A protein surface that mixes arginines with acidic side chains poses an awkward chemical problem: a binder must complement each charge without offending its neighbours, while paying for the water it displaces. The target here, a bacterial DUF2442 domain-containing protein, offered such a surface to a minibinder of 72 residues.

Target sequence: MTISPKNVKFDEYNMWVELSDARTLGIPLAWFPKLMHASPDERNDFELSRRGIHWDSLNEDVSIEGLLAGRGDVTFRPHSAA

Starting binder sequence: GPPITSDNHEIDFFARDNPKTGKVIVSVFIHPKSAPLGAPPVLEFDVEVPNAKAAAETIKKHRDEFDALKAQ

Modelled complex:
Amino acid sequence: MTISPKNVKFDEYNMWVELSDARTLGIPLAWFPKLMHASPDERNDFELSRRGIHWDSLNEDVSIEGLLAGRGDVTFRPHSAA
Amino acid sequence: GPPITSDNHEIDFFARDNPKTGKVIVSVFIHPKSAPLGAPPVLEFDVEVPNAKAAAETIKKHRDEFDALKAQ
Repeated sequence: MTISPKNVKFDEYNMWVELSDARTLGIPLAWFPKLMHASPDERNDFELSRRGIHWDSLNEDVSIEGLLAGRGDVTFRPHSAA
Repeated sequence: GPPITSDNHEIDFFARDNPKTGKVIVSVFIHPKSAPLGAPPVLEFDVEVPNAKAAAETIKKHRDEFDALKAQ
């Protein structure tokens, strides 16, 4: 069964992703620099697909499978120097 | 099957580390928008890239190519 995003909301520090299986995930905005630095209007201008969330104006993609794997999206690594 | 277009299909990506190599695997999925949520993708493939930056670039490339399919 595919677990899909149903809605996305933001507070000061987190993105909250509501899932089709009734769970809600709290994800630090710091994991996604494009979202962290975006305006509220840009953050809220997203499209939902069966496997993820896409922000066309930011060219950012977040996968539900990545979030559920417990390590977040690997396209960003906050402490990587290399 | 019917041709893949960005108007009638959706694209998704899943990036993850390969812990043995330190590289990143990006899975690409395309579904018809009309397909039931449990239906398999009509196109699915993996791309292995050296790092997270390359993964982000690969995702952008494939999305740009997908978005262009609505023109014809």

Nothing was tested at the bench; all structures and effects on binding were model predictions. Each round mutated the parent sequence, meaning the best design up to that point, and was judged against it.

Round 1 made E10Y+V26I. In the binder's first strand, E10 had packed against target S49 and R50, holding R50 by both a salt bridge and a hydrogen bond to its backbone; V26, in the second strand, had no stable partner on the target. The variant was predicted to bind far worse. It could not be placed reliably, plausibly because tyrosine lacks the charge that held R50, although V26I may have contributed.

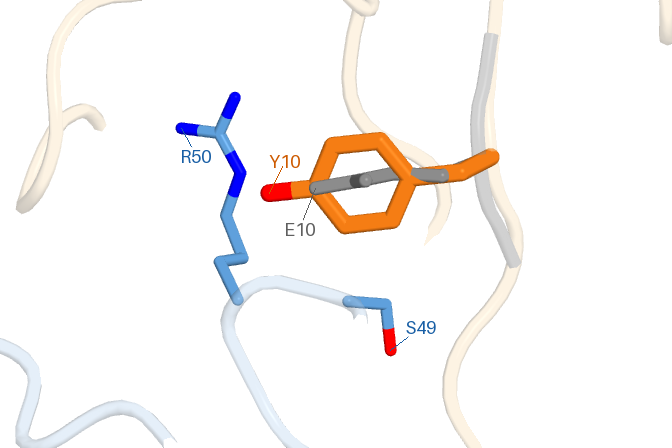
E10Y overlaid on the parent's pose near target S49 and R50, with the old side chain gray, the new one orange and target residues blue. Each close-up shows one of several predicted models, with close polar atoms joined by dashes; the discussion ignores those that don't recur across predictions.

Round 2 made I59K+D67R in the binder's helix. I59 had grazed target D61, and D67 had sat near the like charge of target D56. The change increased predicted affinity, and the variant became the parent sequence. K59 formed a salt bridge with target D73, and R67 another with target D56. Turning repulsion into attraction probably helped, though neither mutation was tried alone.

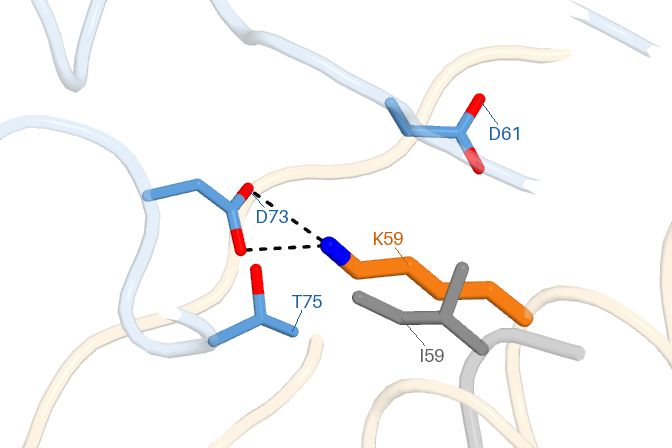
I59K beside target D61, D73 and T75.

Round 3 made F14R in the first strand, where the phenyl ring had rested on target S63, E65 and G66. In summary, the prediction was a large setback. No dependable binding pose emerged. A long cation may have been unwelcome so near target R71.

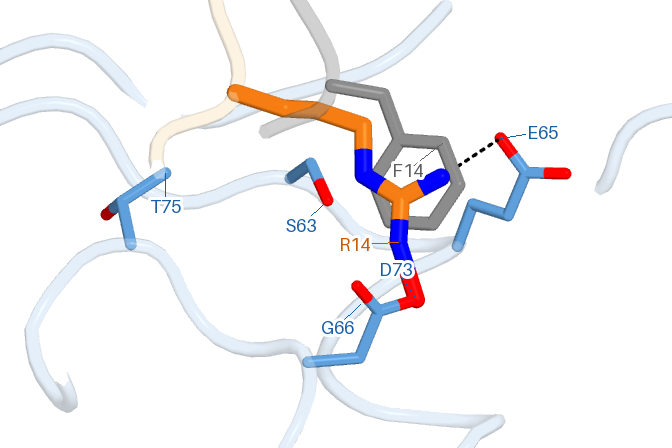
F14R with target S63, E65, G66, D73 and T75.

Round 4 made D12G+F29L. Binder D12 had hydrogen-bonded to target S49 and the backbone of R51 and G52, and both it and second-strand F29 had leaned on R51. The variant bound far worse in the model. Its position on the target became uncertain. Glycine cannot supply those side-chain hydrogen bonds and leucine offers arginine no flat face, so either loss could have been responsible.

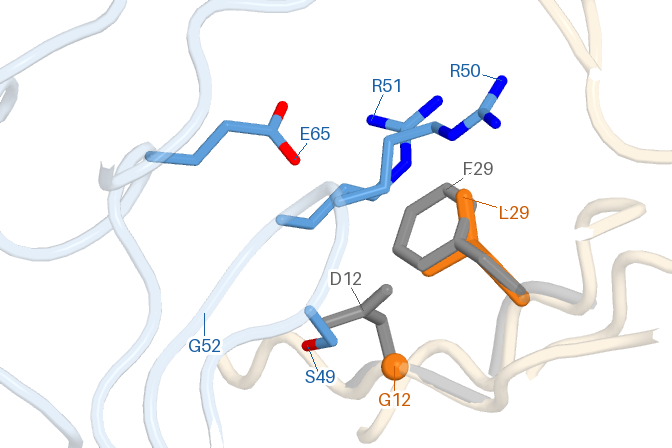
D12G+F29L overlaid on the parent's pose, with target S49, R50, R51, G52 and E65.

Round 5 made D17L+R67K. In this parent, first-strand D17 had paired with target R71, and R67 with target D56. The change left predicted affinity about the same and was not kept. L17 only brushed target V74, while K67 preserved the bridge to D56. This suggested that either cation could serve at position 67, and that the D17 bridge was dispensable.

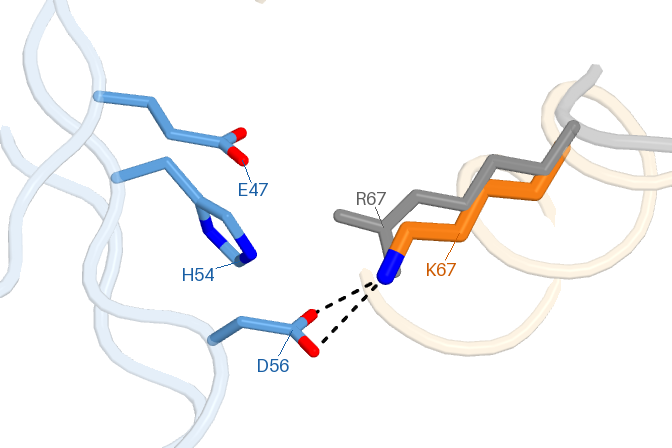
R67K near target E47, H54 and D56.

Round 6 made H31F in the second strand, where histidine had lain against target R50 and R51. The computed result was a large setback. Phenylalanine touched the same two arginines, so the contacts did not explain the loss; a larger, wholly nonpolar ring may simply have suited this spot poorly.

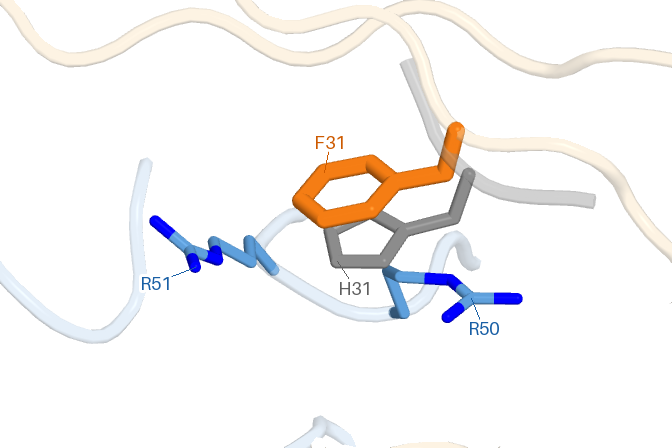
H31F beside target R50 and R51.

Round 7 made F14D, again replacing the ring that lay over target S63, E65 and G66. The variant was predicted to bind better and became the parent sequence. D14 hydrogen-bonded to target S63 and formed a salt bridge with target R71, against which binder R16 now also packed. These gains apparently outweighed the nearby negative charge of target E65, a reading consistent with arginine's poor showing here.

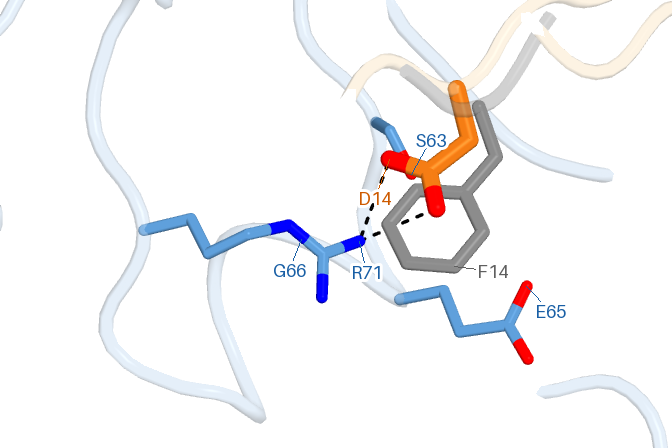
F14D with target S63, E65, G66 and R71.

Round 8 made A15Q+R67N. First-strand A15 had made a backbone hydrogen bond to target R71, and R67 had paired with target D56. The change sharply decreased predicted affinity. Q15 retained the backbone bond, but N67 found no lasting contact. The broken salt bridge was a likely cause, though the added bulk at position 15 could also have mattered.

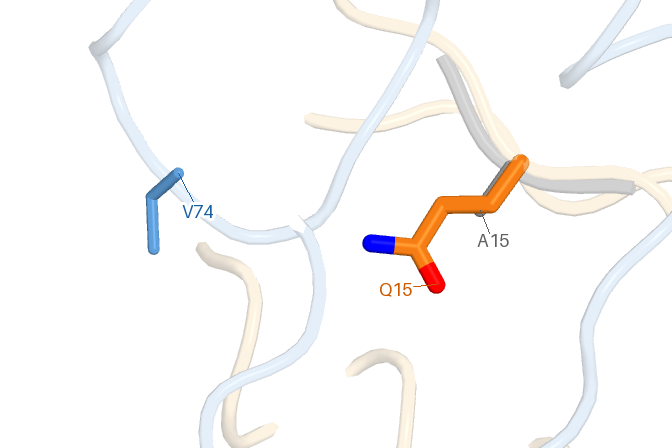
A15Q near target V74.

Round 9 made R67P alone, replacing the helical arginine that bridged to target D56. The prediction was a setback. Proline made no sustained contact with the target. The result supported the value of a cation here, with the caveat that proline also disturbs helices.

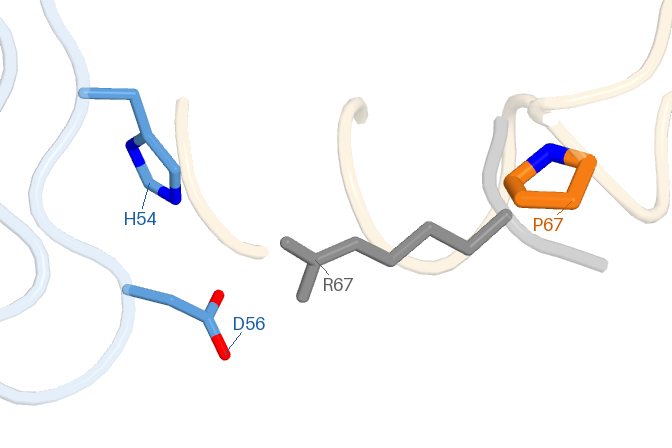
R67P near target H54 and D56.

Round 10 made F29D, where the binder's ring had packed against target R51. The variant was expected to bind far worse. D29 did form a salt bridge with R51, but binder D12 lost its hydrogen bond to that residue's backbone, and binder E10 its packing on target R50. A new ion pair seemingly could not repay the loss of aromatic packing and the disturbance to its neighbours.

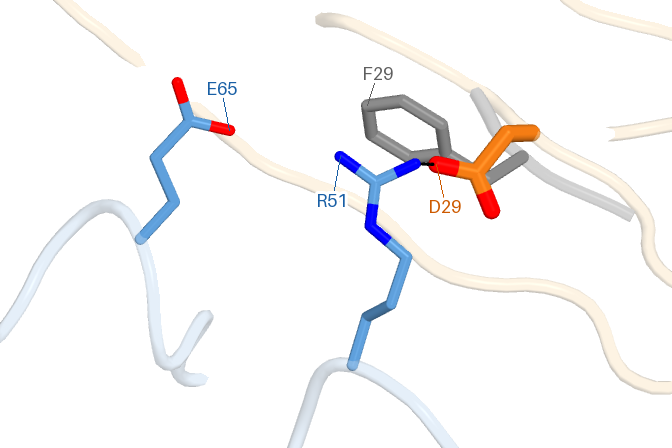
F29D with target R51 and E65.

Round 11 made D14P, replacing the aspartate that engaged target S63 and R71. The change decreased modelled affinity. P14 merely skimmed target S63 and E65, with neither hydrogen bond nor salt bridge. The missing carboxylate probably accounted for this, perhaps together with proline's poor fit in a strand.

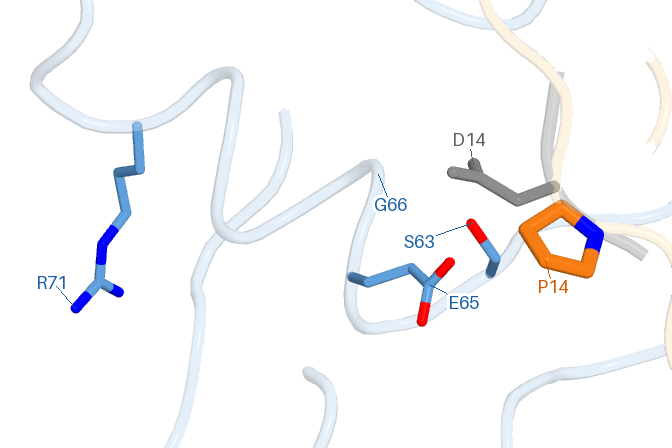
D14P with target S63, E65, G66 and R71.

Round 12 made H31S+S34A. H31 had touched target R50 and R51, while S34, in the following loop, had no regular contact. The prediction was an improvement, and both mutations entered the parent sequence. S31 packed against R50 only, A34 stayed uninvolved, and backbone hydrogen bonds appeared from binder K33 to target R50 and from binder A56 to target N59. A smaller residue at 31 may have let the loop settle closer, but S34A could equally have reshaped it.

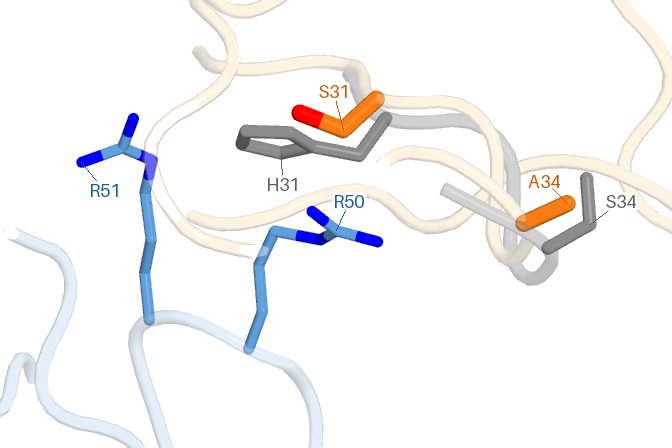
H31S+S34A beside target R50 and R51.

Round 13 made F13T+K33Y. First-strand F13 had lightly touched target D61 and S63, and K33 had made its backbone bond to target R50. The variant bound worse in the model. T13 gained a hydrogen bond to D61, whereas Y33 lost the bond to R50. That may have been a poor trade, or the phenylalanine may have been supporting the binder's own fold.

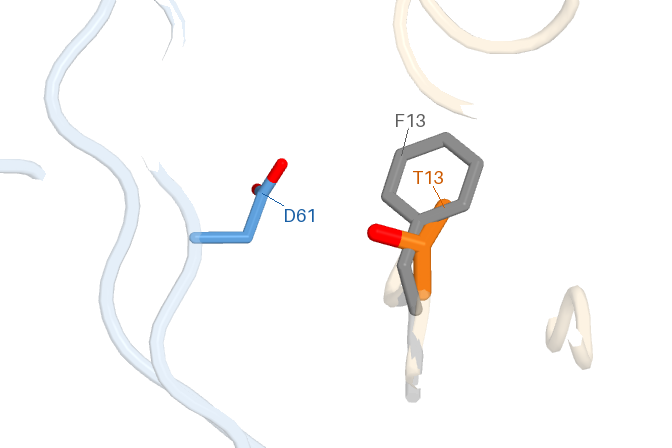
F13T near target D61.

Round 14 made K60L+R63P in the helix. K60 had rested against target N59; R63 had packed on and hydrogen-bonded to target H54 while pairing with target D61. The change greatly decreased predicted affinity. The model found no convincing arrangement of the complex. Proline probably both erased the arginine's contacts and distorted the helix, although the share of K60L remained unknown.

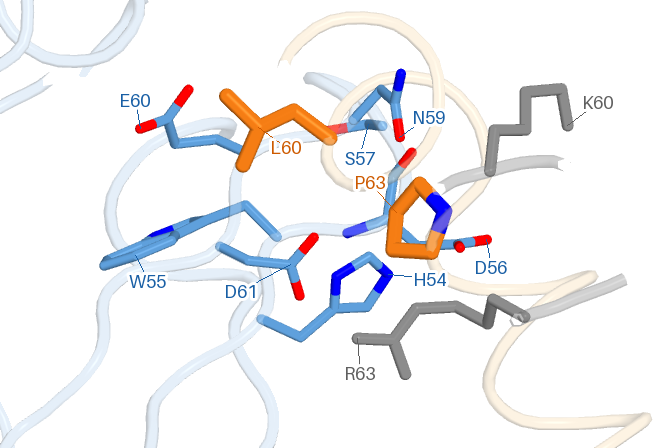
K60L+R63P overlaid on the parent's pose, with target residues including H54, N59 and D61.

Round 15 made K59M+A68K. By now binder K59 only grazed target D61, its earlier salt bridge gone, and A68 had no steady partner. The prediction was a neutral change, so the parent sequence stayed. M59 packed against D61, K68 remained free of the target, and some contacts shifted elsewhere. Position 59 apparently did not require a charge in this setting.

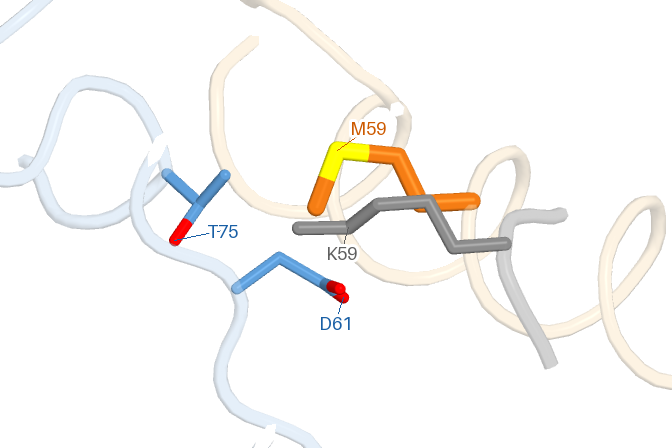
K59M with target D61 and T75.

Round 16 made E10W+D12Y, replacing both acids that gripped the target from S49 to G52. The variant was predicted to bind far worse. No trustworthy pose was found. As in rounds 1 and 4, losing the carboxylates was the likely problem, here perhaps compounded by two bulky rings.

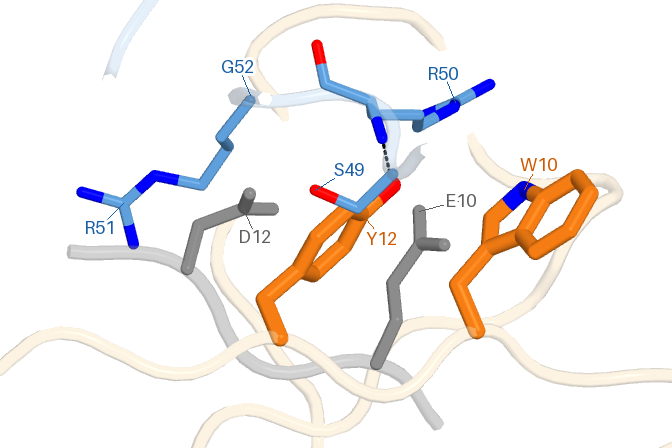
E10W+D12Y with target S49, R50, R51 and G52.

Round 17 made A56V+R67Y in the helix. Binder A56 had made a backbone bond to target N59, and R67 its bridge to target D56. The change steeply decreased computed affinity. V56 packed on target T75 instead, Y67 held no stable contact, and binder R63 let go of target H54. The helix may have shifted on the target, through either mutation or both.

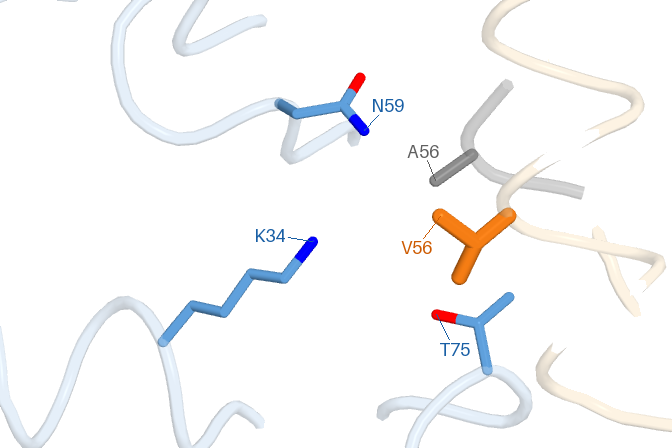
A56V with target K34, N59 and T75.

Round 18 made F13K, where the ring had only glancing contact with target D61 and S63. The prediction was a large setback. The binder could no longer be placed with confidence. Such slight contacts did not explain this; together with round 13, it suggested that F13 helped hold the binder itself in shape.

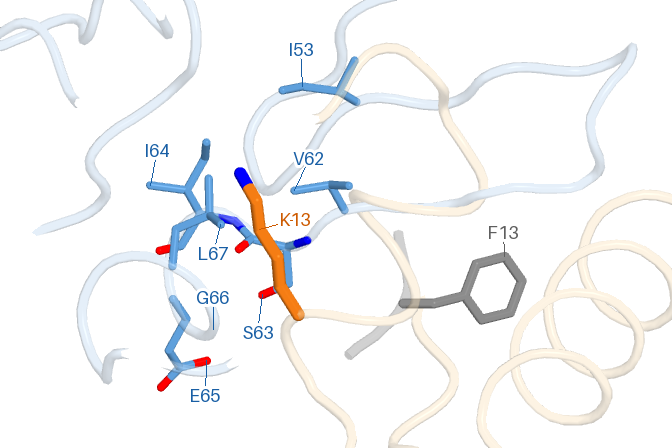
F13K overlaid on the parent's pose, with target residues including I53, V62, S63 and I64.

The best design overall was that of round 12, which carried F14D+H31S+S34A+I59K+D67R. It was predicted to bind far better than the starting binder, with a confidently modelled interface.

Final binder sequence: GPPITSDNHEIDFDARDNPKTGKVIVSVFISPKAAPLGAPPVLEFDVEVPNAKAAAETKKKHRDEFRALKAQ

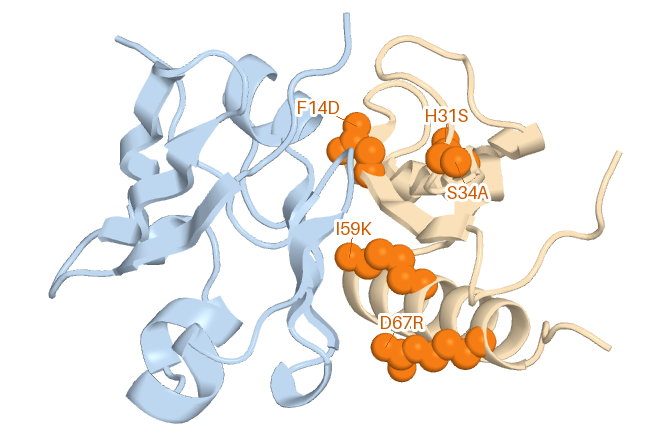
The whole final complex, with the target pale blue, the binder pale orange and side chains that differ from the start as orange spheres.

Taken together, the predictions favored a binder with an acidic first strand and a basic helix. On the strand, they called for carboxylates at E10 and D12 to hold the target from S49 to G52, and a short acid at D14 for target S63 and R71. Nearby, they preferred aromatic F29 against target R51 and small S31, tested only alongside A34, next to a loop whose backbone bonded to target R50. On the helix, they favored R63 for target H54 and D61, and arginine or probably lysine at 67 for target D56. Binder positions 17, 59 and 68 appeared more forgiving.

The predictions disfavored replacing the acids at binder positions 10 and 12, arginine at 14, phenylalanine at 31, an uncharged residue at 67, and proline in the contacting strand or helix. They also argued for keeping F13 and F29: variants that traded either ring for a polar group fared worse, even when they gained a hydrogen bond or salt bridge.